# Side-chain replacements in a minibinder for FliE

The target was the flagellar hook-basal body complex protein FliE, from Clostridia.

Target sequence: MTITPINTTEILNSVLKSQNVEKESENFIPFEDMLKEAVQNVTETDASVQVDAIKIATGDTDALHALTIDMAKADLAIQTLVQVRNKALEAYNEIMRITL

Starting binder sequence: QLLLILRRRRRRFRKLLKILRKSKKIFKKIKKKVDDDGDDDDDDVVAVAESILSIFSEAEEVAAAKI

Every structure and every verdict on binding here came from computation, not from experiment.

## 1. Positions 44 and 66

With aspartate 44 changed to glutamate and lysine 66 to arginine, the first design was expected to be a stronger binder than the start. It became the reference, the best design so far and the base for further replacements.

Both positions lay in the binder's second helix. Neither residue at 44 made steady contact, while Arg66 kept lysine's packing and salt bridge with the target's Asp46. Arginine's broad charged group may pair better with a carboxylate, but the unchanged contacts did not explain the gain.

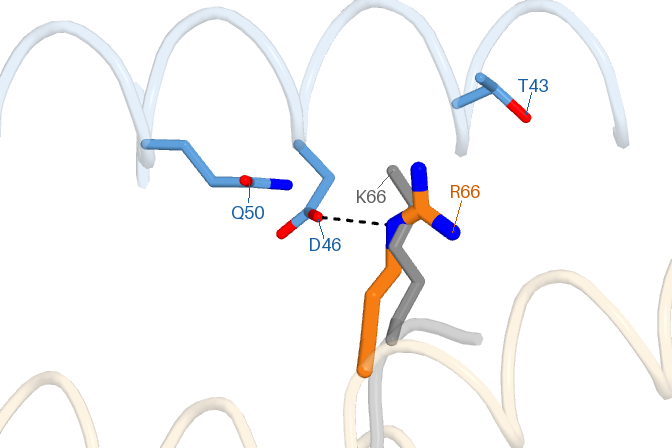
Lysine 66 (gray) to arginine (orange), with target residues Thr43, Asp46 and Gln50 in blue. The close-ups each come from a single predicted structure, whose polar contacts are dashed; the description keeps to bonds found in a majority of the models.

## 2. Positions 13 and 44

Changing phenylalanine 13 to isoleucine and glutamate 44 to leucine was expected to give a much weaker binder. In the binder's first helix, Phe13 had rested against the target's Val42, Asp46 and Ile78, whereas isoleucine only grazed the last two. Leu44 reached the target's Glu24 and other contacts formed elsewhere, but these apparently could not make up for the missing ring.

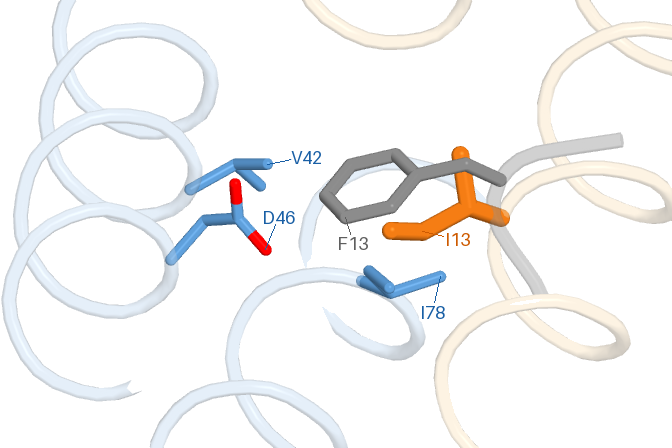
Phenylalanine 13 to isoleucine, beside target residues Val42, Asp46 and Ile78.

## 3. Positions 5, 13 and 44

This design changed isoleucine 5 to leucine, phenylalanine 13 to methionine and glutamate 44 to leucine, and was expected to bind far more weakly. Ile5 had lain against the target's Leu67 and Met71, but Leu5 only brushed Met71, and Leu44 found no steady partner. Met13 hardly reached the target's Asp46 and Ile78, suggesting that a flexible chain was also a poor substitute for the ring.

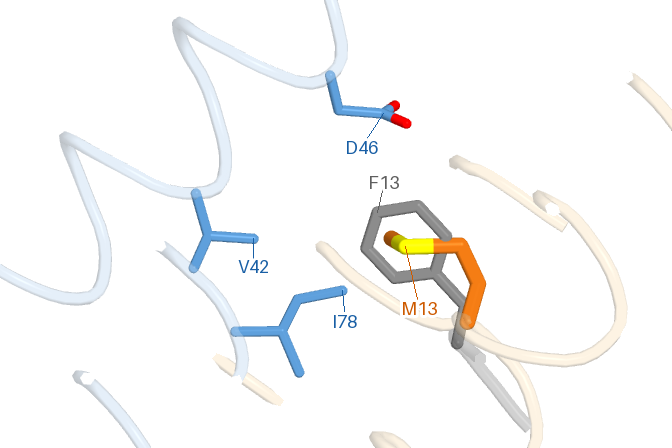
Phenylalanine 13 to methionine, with target residues Val42, Asp46 and Ile78.

## 4. Positions 20, 30 and 45

Leucine 20 to methionine, isoleucine 30 to leucine and valine 45 to leucine together yielded a predicted stronger binder, which became the reference.

Met20 lay against the target's Arg85, where leucine had made no steady contact. Leu30 kept the target's Tyr92 and added Met96 and Ile98, while position 45 switched from the target's Phe28 to Ile95. Fuller coverage of FliE's hydrophobic C-terminal stretch may have helped, though no single replacement could be credited.

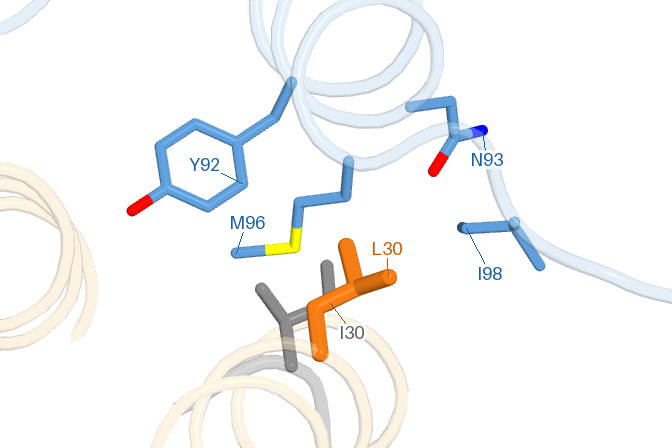
Isoleucine 30 to leucine, among target residues Tyr92, Asn93, Met96 and Ile98.

## 5. Positions 5, 56 and 66

After isoleucine 5 went to glutamate, phenylalanine 56 to leucine and arginine 66 to asparagine, a much weaker binder was expected. Glu5 brought a charge to the target's nonpolar Leu67 and Met71 and kept only a trace of contact. Leu56 lost the ring's hold on the target's Leu35 and Arg85, and neutral Asn66 gave up the salt bridge to the target's Asp46. Any of these losses could have mattered.

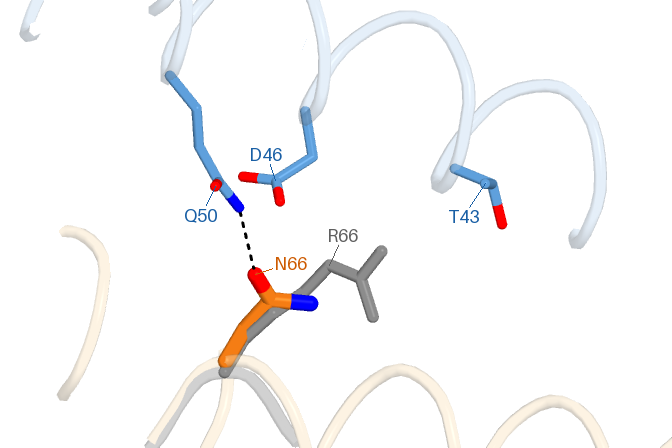
Arginine 66 to asparagine, near target residues Thr43, Asp46 and Gln50.

## 6. Positions 19 and 62

Changing isoleucine 19 to glutamine and valine 62 to isoleucine left expected binding about the same, so the reference stayed. Gln19 still leaned on the target's Val82 but no longer on Arg85. Ile62, like valine, merely skimmed the target around Val39 and Thr43. Both positions seemed to have some tolerance.

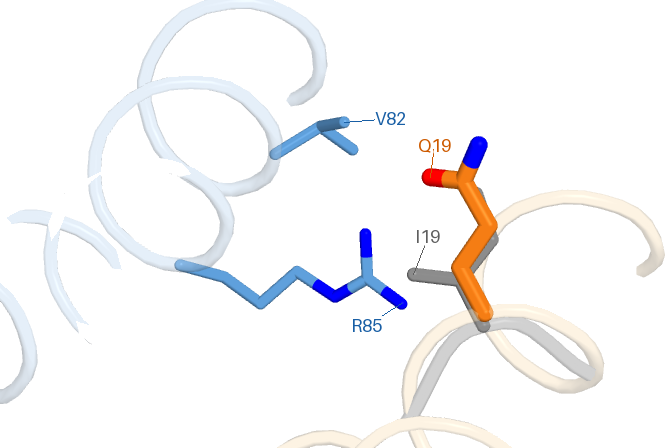
Isoleucine 19 to glutamine, alongside target residues Val82 and Arg85.

## 7. Positions 27 and 49

The design carrying phenylalanine 27 to glutamate and alanine 49 to asparagine was expected to be a far weaker binder. In the reference, Phe27 had covered the target's Leu89 and Tyr92, and Ala49 had sat against the same tyrosine. The new binder could not be placed reliably, so its contacts were unknown. Charged or polar groups probably suited this hydrophobic patch poorly.

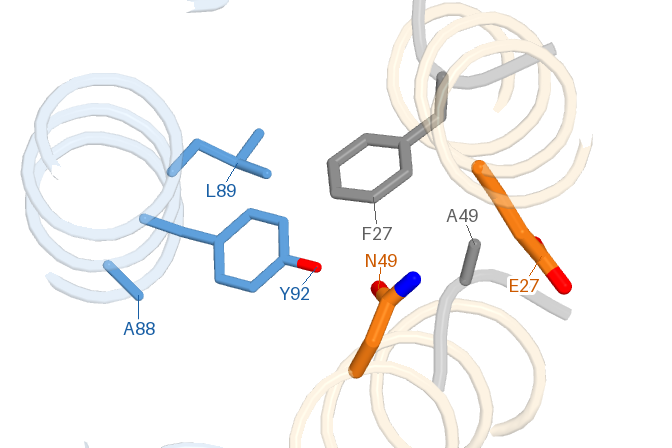
Phenylalanine 27 to glutamate and alanine 49 to asparagine, with target residues Ala88, Leu89 and Tyr92.

## 8. Positions 8 and 44

Arginine 8 to methionine, paired with glutamate 44 to tyrosine, made little difference to predicted binding, and neither was kept. Both residues at position 8 only brushed the target's Met71. Tyr44 settled against the target's Ser25 and Glu26, where glutamate had lacked a steady partner, but added contact at this polar edge brought no evident benefit.

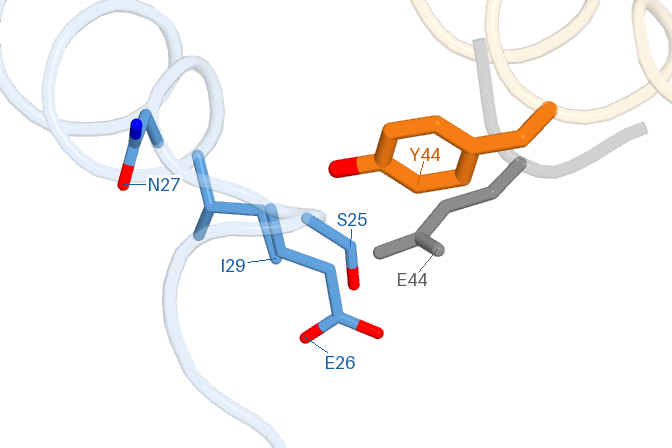
Glutamate 44 to tyrosine, near target residues Ser25, Glu26, Asn27 and Ile29.

## 9. Positions 26 and 66

With isoleucine 26 changed to methionine and arginine 66 to lysine, the design was expected to be a weaker binder. Met26 met the target's Leu89 as isoleucine had, and Lys66 preserved the salt bridge to the target's Asp46. The contacts left the decline unexplained, although it agreed with the first design's hint of a preference for arginine.

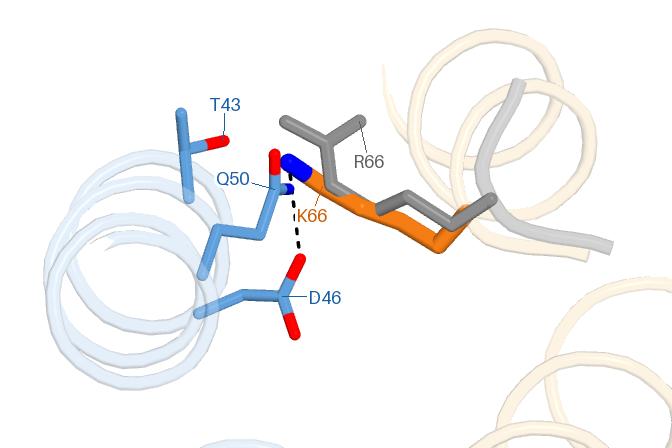
Arginine 66 to lysine, beside target residues Thr43, Asp46 and Gln50.

## 10. Positions 12, 20 and 23

Changing arginine 12 to histidine, methionine 20 to glutamine and serine 23 to tryptophan produced what was expected to be a much weaker binder. Arg12 had formed a salt bridge with the target's Asp75, while Met20 touched the target's Arg85 and Ser23 hydrogen-bonded to it.

No dependable arrangement of the new complex emerged. Histidine, shorter and mostly neutral, would struggle to keep the bridge, and bulky tryptophan may not have fitted in serine's place.

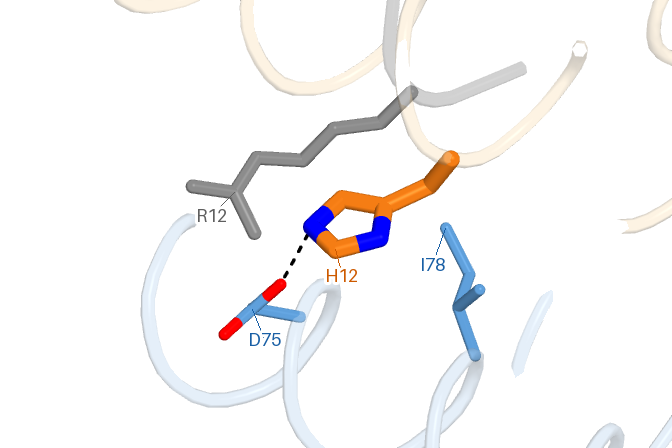
Arginine 12 to histidine, with target residues Asp75 and Ile78.

## 11. Positions 27, 34 and 56

Phenylalanine 27 to tyrosine, valine 34 to isoleucine and phenylalanine 56 to tyrosine were together expected to weaken binding. Tyr56 retained the target's Leu35 and Arg85, but Tyr27 lost its Leu89 and Tyr92, and Ile34 lost its Met96. The binder's Leu45 also came away from the target's Ile95. These slightly larger side chains may have unsettled the fit along FliE's C-terminal stretch.

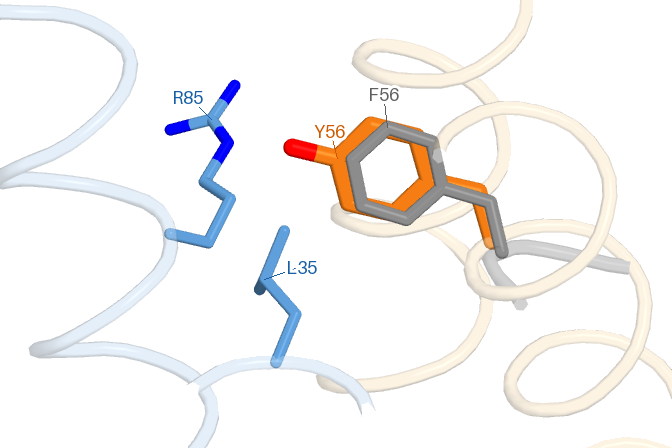
Phenylalanine 56 to tyrosine near target residues Leu35 and Arg85, with the old binder overlaid on the new pose.

## 12. Positions 8 and 13

This design changed arginine 8 to lysine and phenylalanine 13 to valine, and a far weaker binder was predicted. Position 8 stayed in marginal contact with the target's Met71, whereas Val13 held none of the ring's contacts. Every design lacking Phe13 had now fallen sharply, pointing to that position even though it was never changed alone.

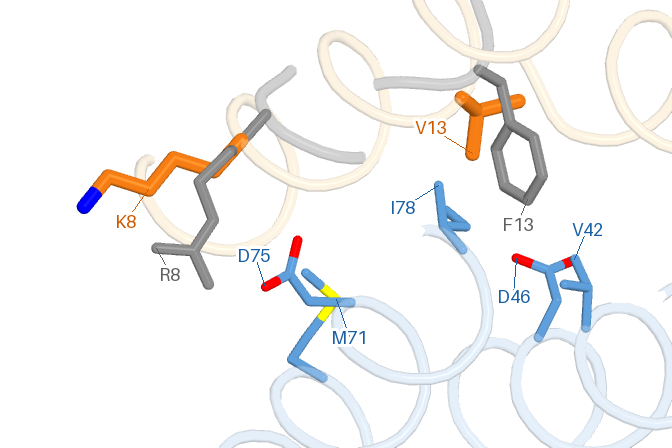
Phenylalanine 13 to valine and arginine 8 to lysine, with target residues Val42, Asp46, Met71, Asp75 and Ile78.

## 13. Positions 12 and 45

Taking arginine 12 to tyrosine and leucine 45 to phenylalanine was expected to make a weaker binder. Tyr12 lay against the target's Met71 and Asp75 but had no charge for the salt bridge. Phe45 traded the target's Ile95 for Tyr92. The lost charge pair, the shifted packing or both could have been responsible.

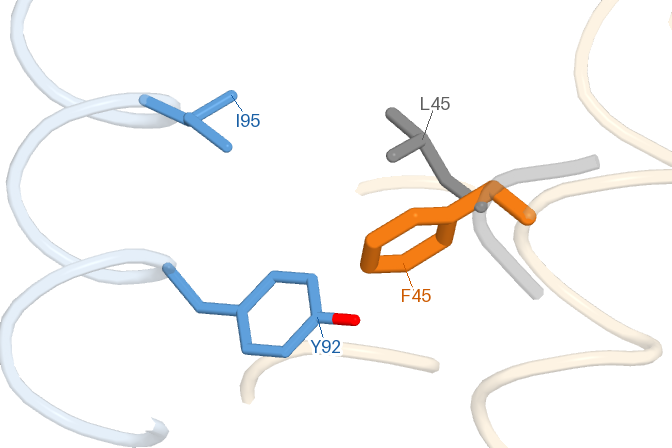
Leucine 45 to phenylalanine, next to target residues Tyr92 and Ile95.

## 14. Positions 5 and 26

With isoleucine 5 changed to leucine and isoleucine 26 to alanine, the design was expected to bind about as well as the reference, which was retained. Leu5 held both Leu67 and Met71 on the target, suggesting that it had not been the main problem in design 3. Ala26 gave up most of the contact with the target's Leu89 at no apparent cost.

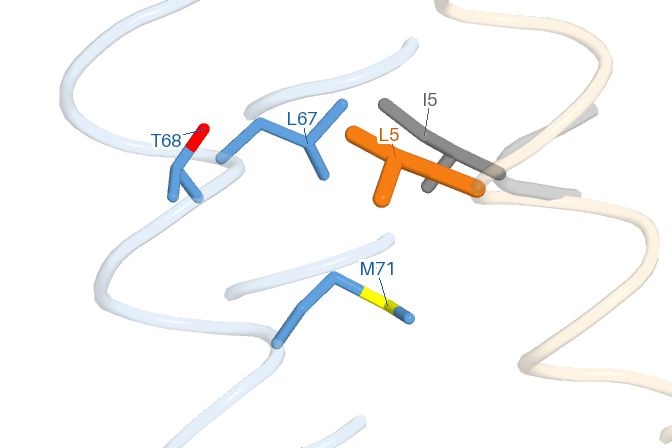
Isoleucine 5 to leucine, beside target residues Leu67, Thr68 and Met71.

## 15. Positions 27 and 42

Phenylalanine 27 to isoleucine and aspartate 42 to serine gave a design expected to be a much stronger binder, and it became the reference.

Ile27 kept the target's Leu89 and Tyr92, and Ser42 just reached its Leu100, where aspartate had made no steady contact. Elsewhere, the binder's Lys33, Leu45 and Phe56 gained the target's Met96, Thr99 and Leu89, respectively, while the binder's Met20 and Ser51 lost packing. A smaller hydrophobic residue at 27 may have let both helices settle closer, but removing the charge at 42 could also have contributed.

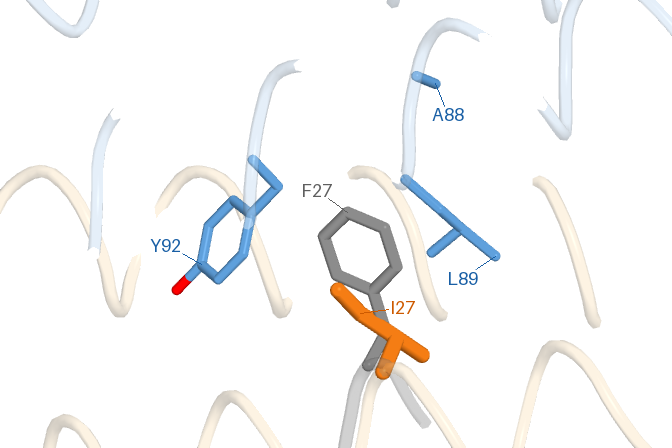
Phenylalanine 27 to isoleucine, with target residues Ala88, Leu89 and Tyr92.

## 16. Positions 45 and 66

Returning leucine 45 to valine and arginine 66 to lysine was expected to leave a far weaker binder. Val45 still met the target's Tyr92 and Ile95, but lost Thr99 and a backbone hydrogen bond to Tyr92. The binder's Leu30 and Val34 also shed contacts. Lys66 kept its salt bridge, so valine's shorter reach was the more visible explanation, though lysine had also accompanied the decline in design 9.

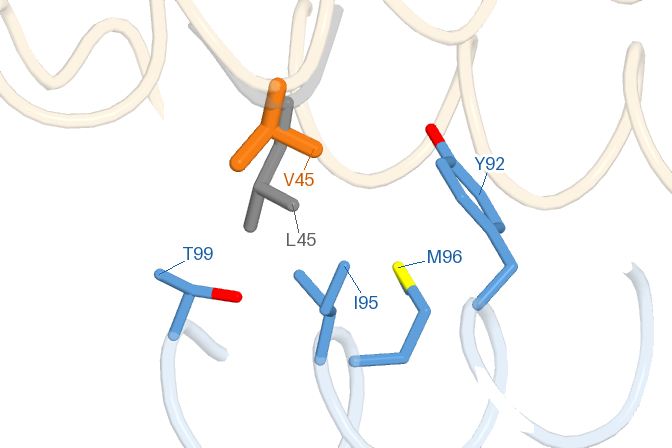
Leucine 45 to valine, among target residues Tyr92, Ile95, Met96 and Thr99.

## The final design

Design 15 was the best overall and was expected to be a much stronger binder than the start. It carried Met20, Ile27, Leu30, Ser42, Glu44, Leu45 and Arg66.

Final binder sequence: QLLLILRRRRRRFRKLLKIMRKSKKIIKKLKKKVDDDGDDDSDELVAVAESILSIFSEAEEVAAARI

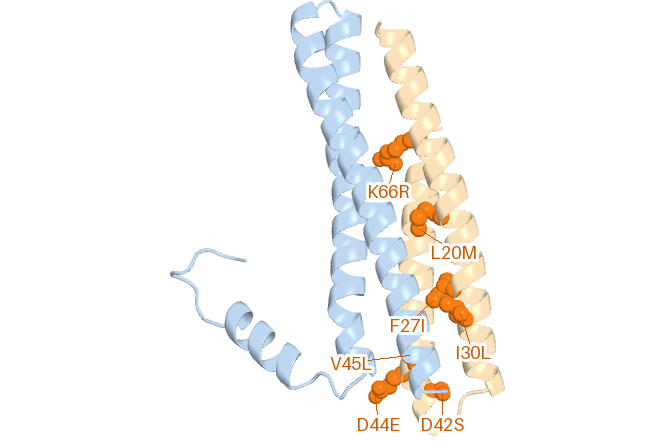
The whole final complex, with FliE in pale blue, the binder in pale orange and side chains that differ from the start as orange spheres.

## What FliE wants from a binder

Because replacements always came in groups, preferences at single positions remained inferences. The predictions favored nonpolar coverage of FliE from Leu89 to Thr99, supplied by the binder's Ile27, Leu30, Val34, Leu45 and Ala49. They also favored phenylalanine at 13 against the target's Val42 and Ile78, an aromatic ring at 56 against its Leu35 and Arg85, and isoleucine or leucine at 5 against its Leu67 and Met71.

Among polar contacts, they favored arginines at 12 and 66, paired with the target's Asp75 and Asp46, and a small hydrogen-bonding residue at 23 beside its Arg85. Binder positions 8, 19 and 62 appeared more forgiving.

The predictions argued against shrinking the side chain at 13 or 45, removing either salt bridge, crowding position 23, and putting polar groups at 27 or 49 against FliE's hydrophobic surface.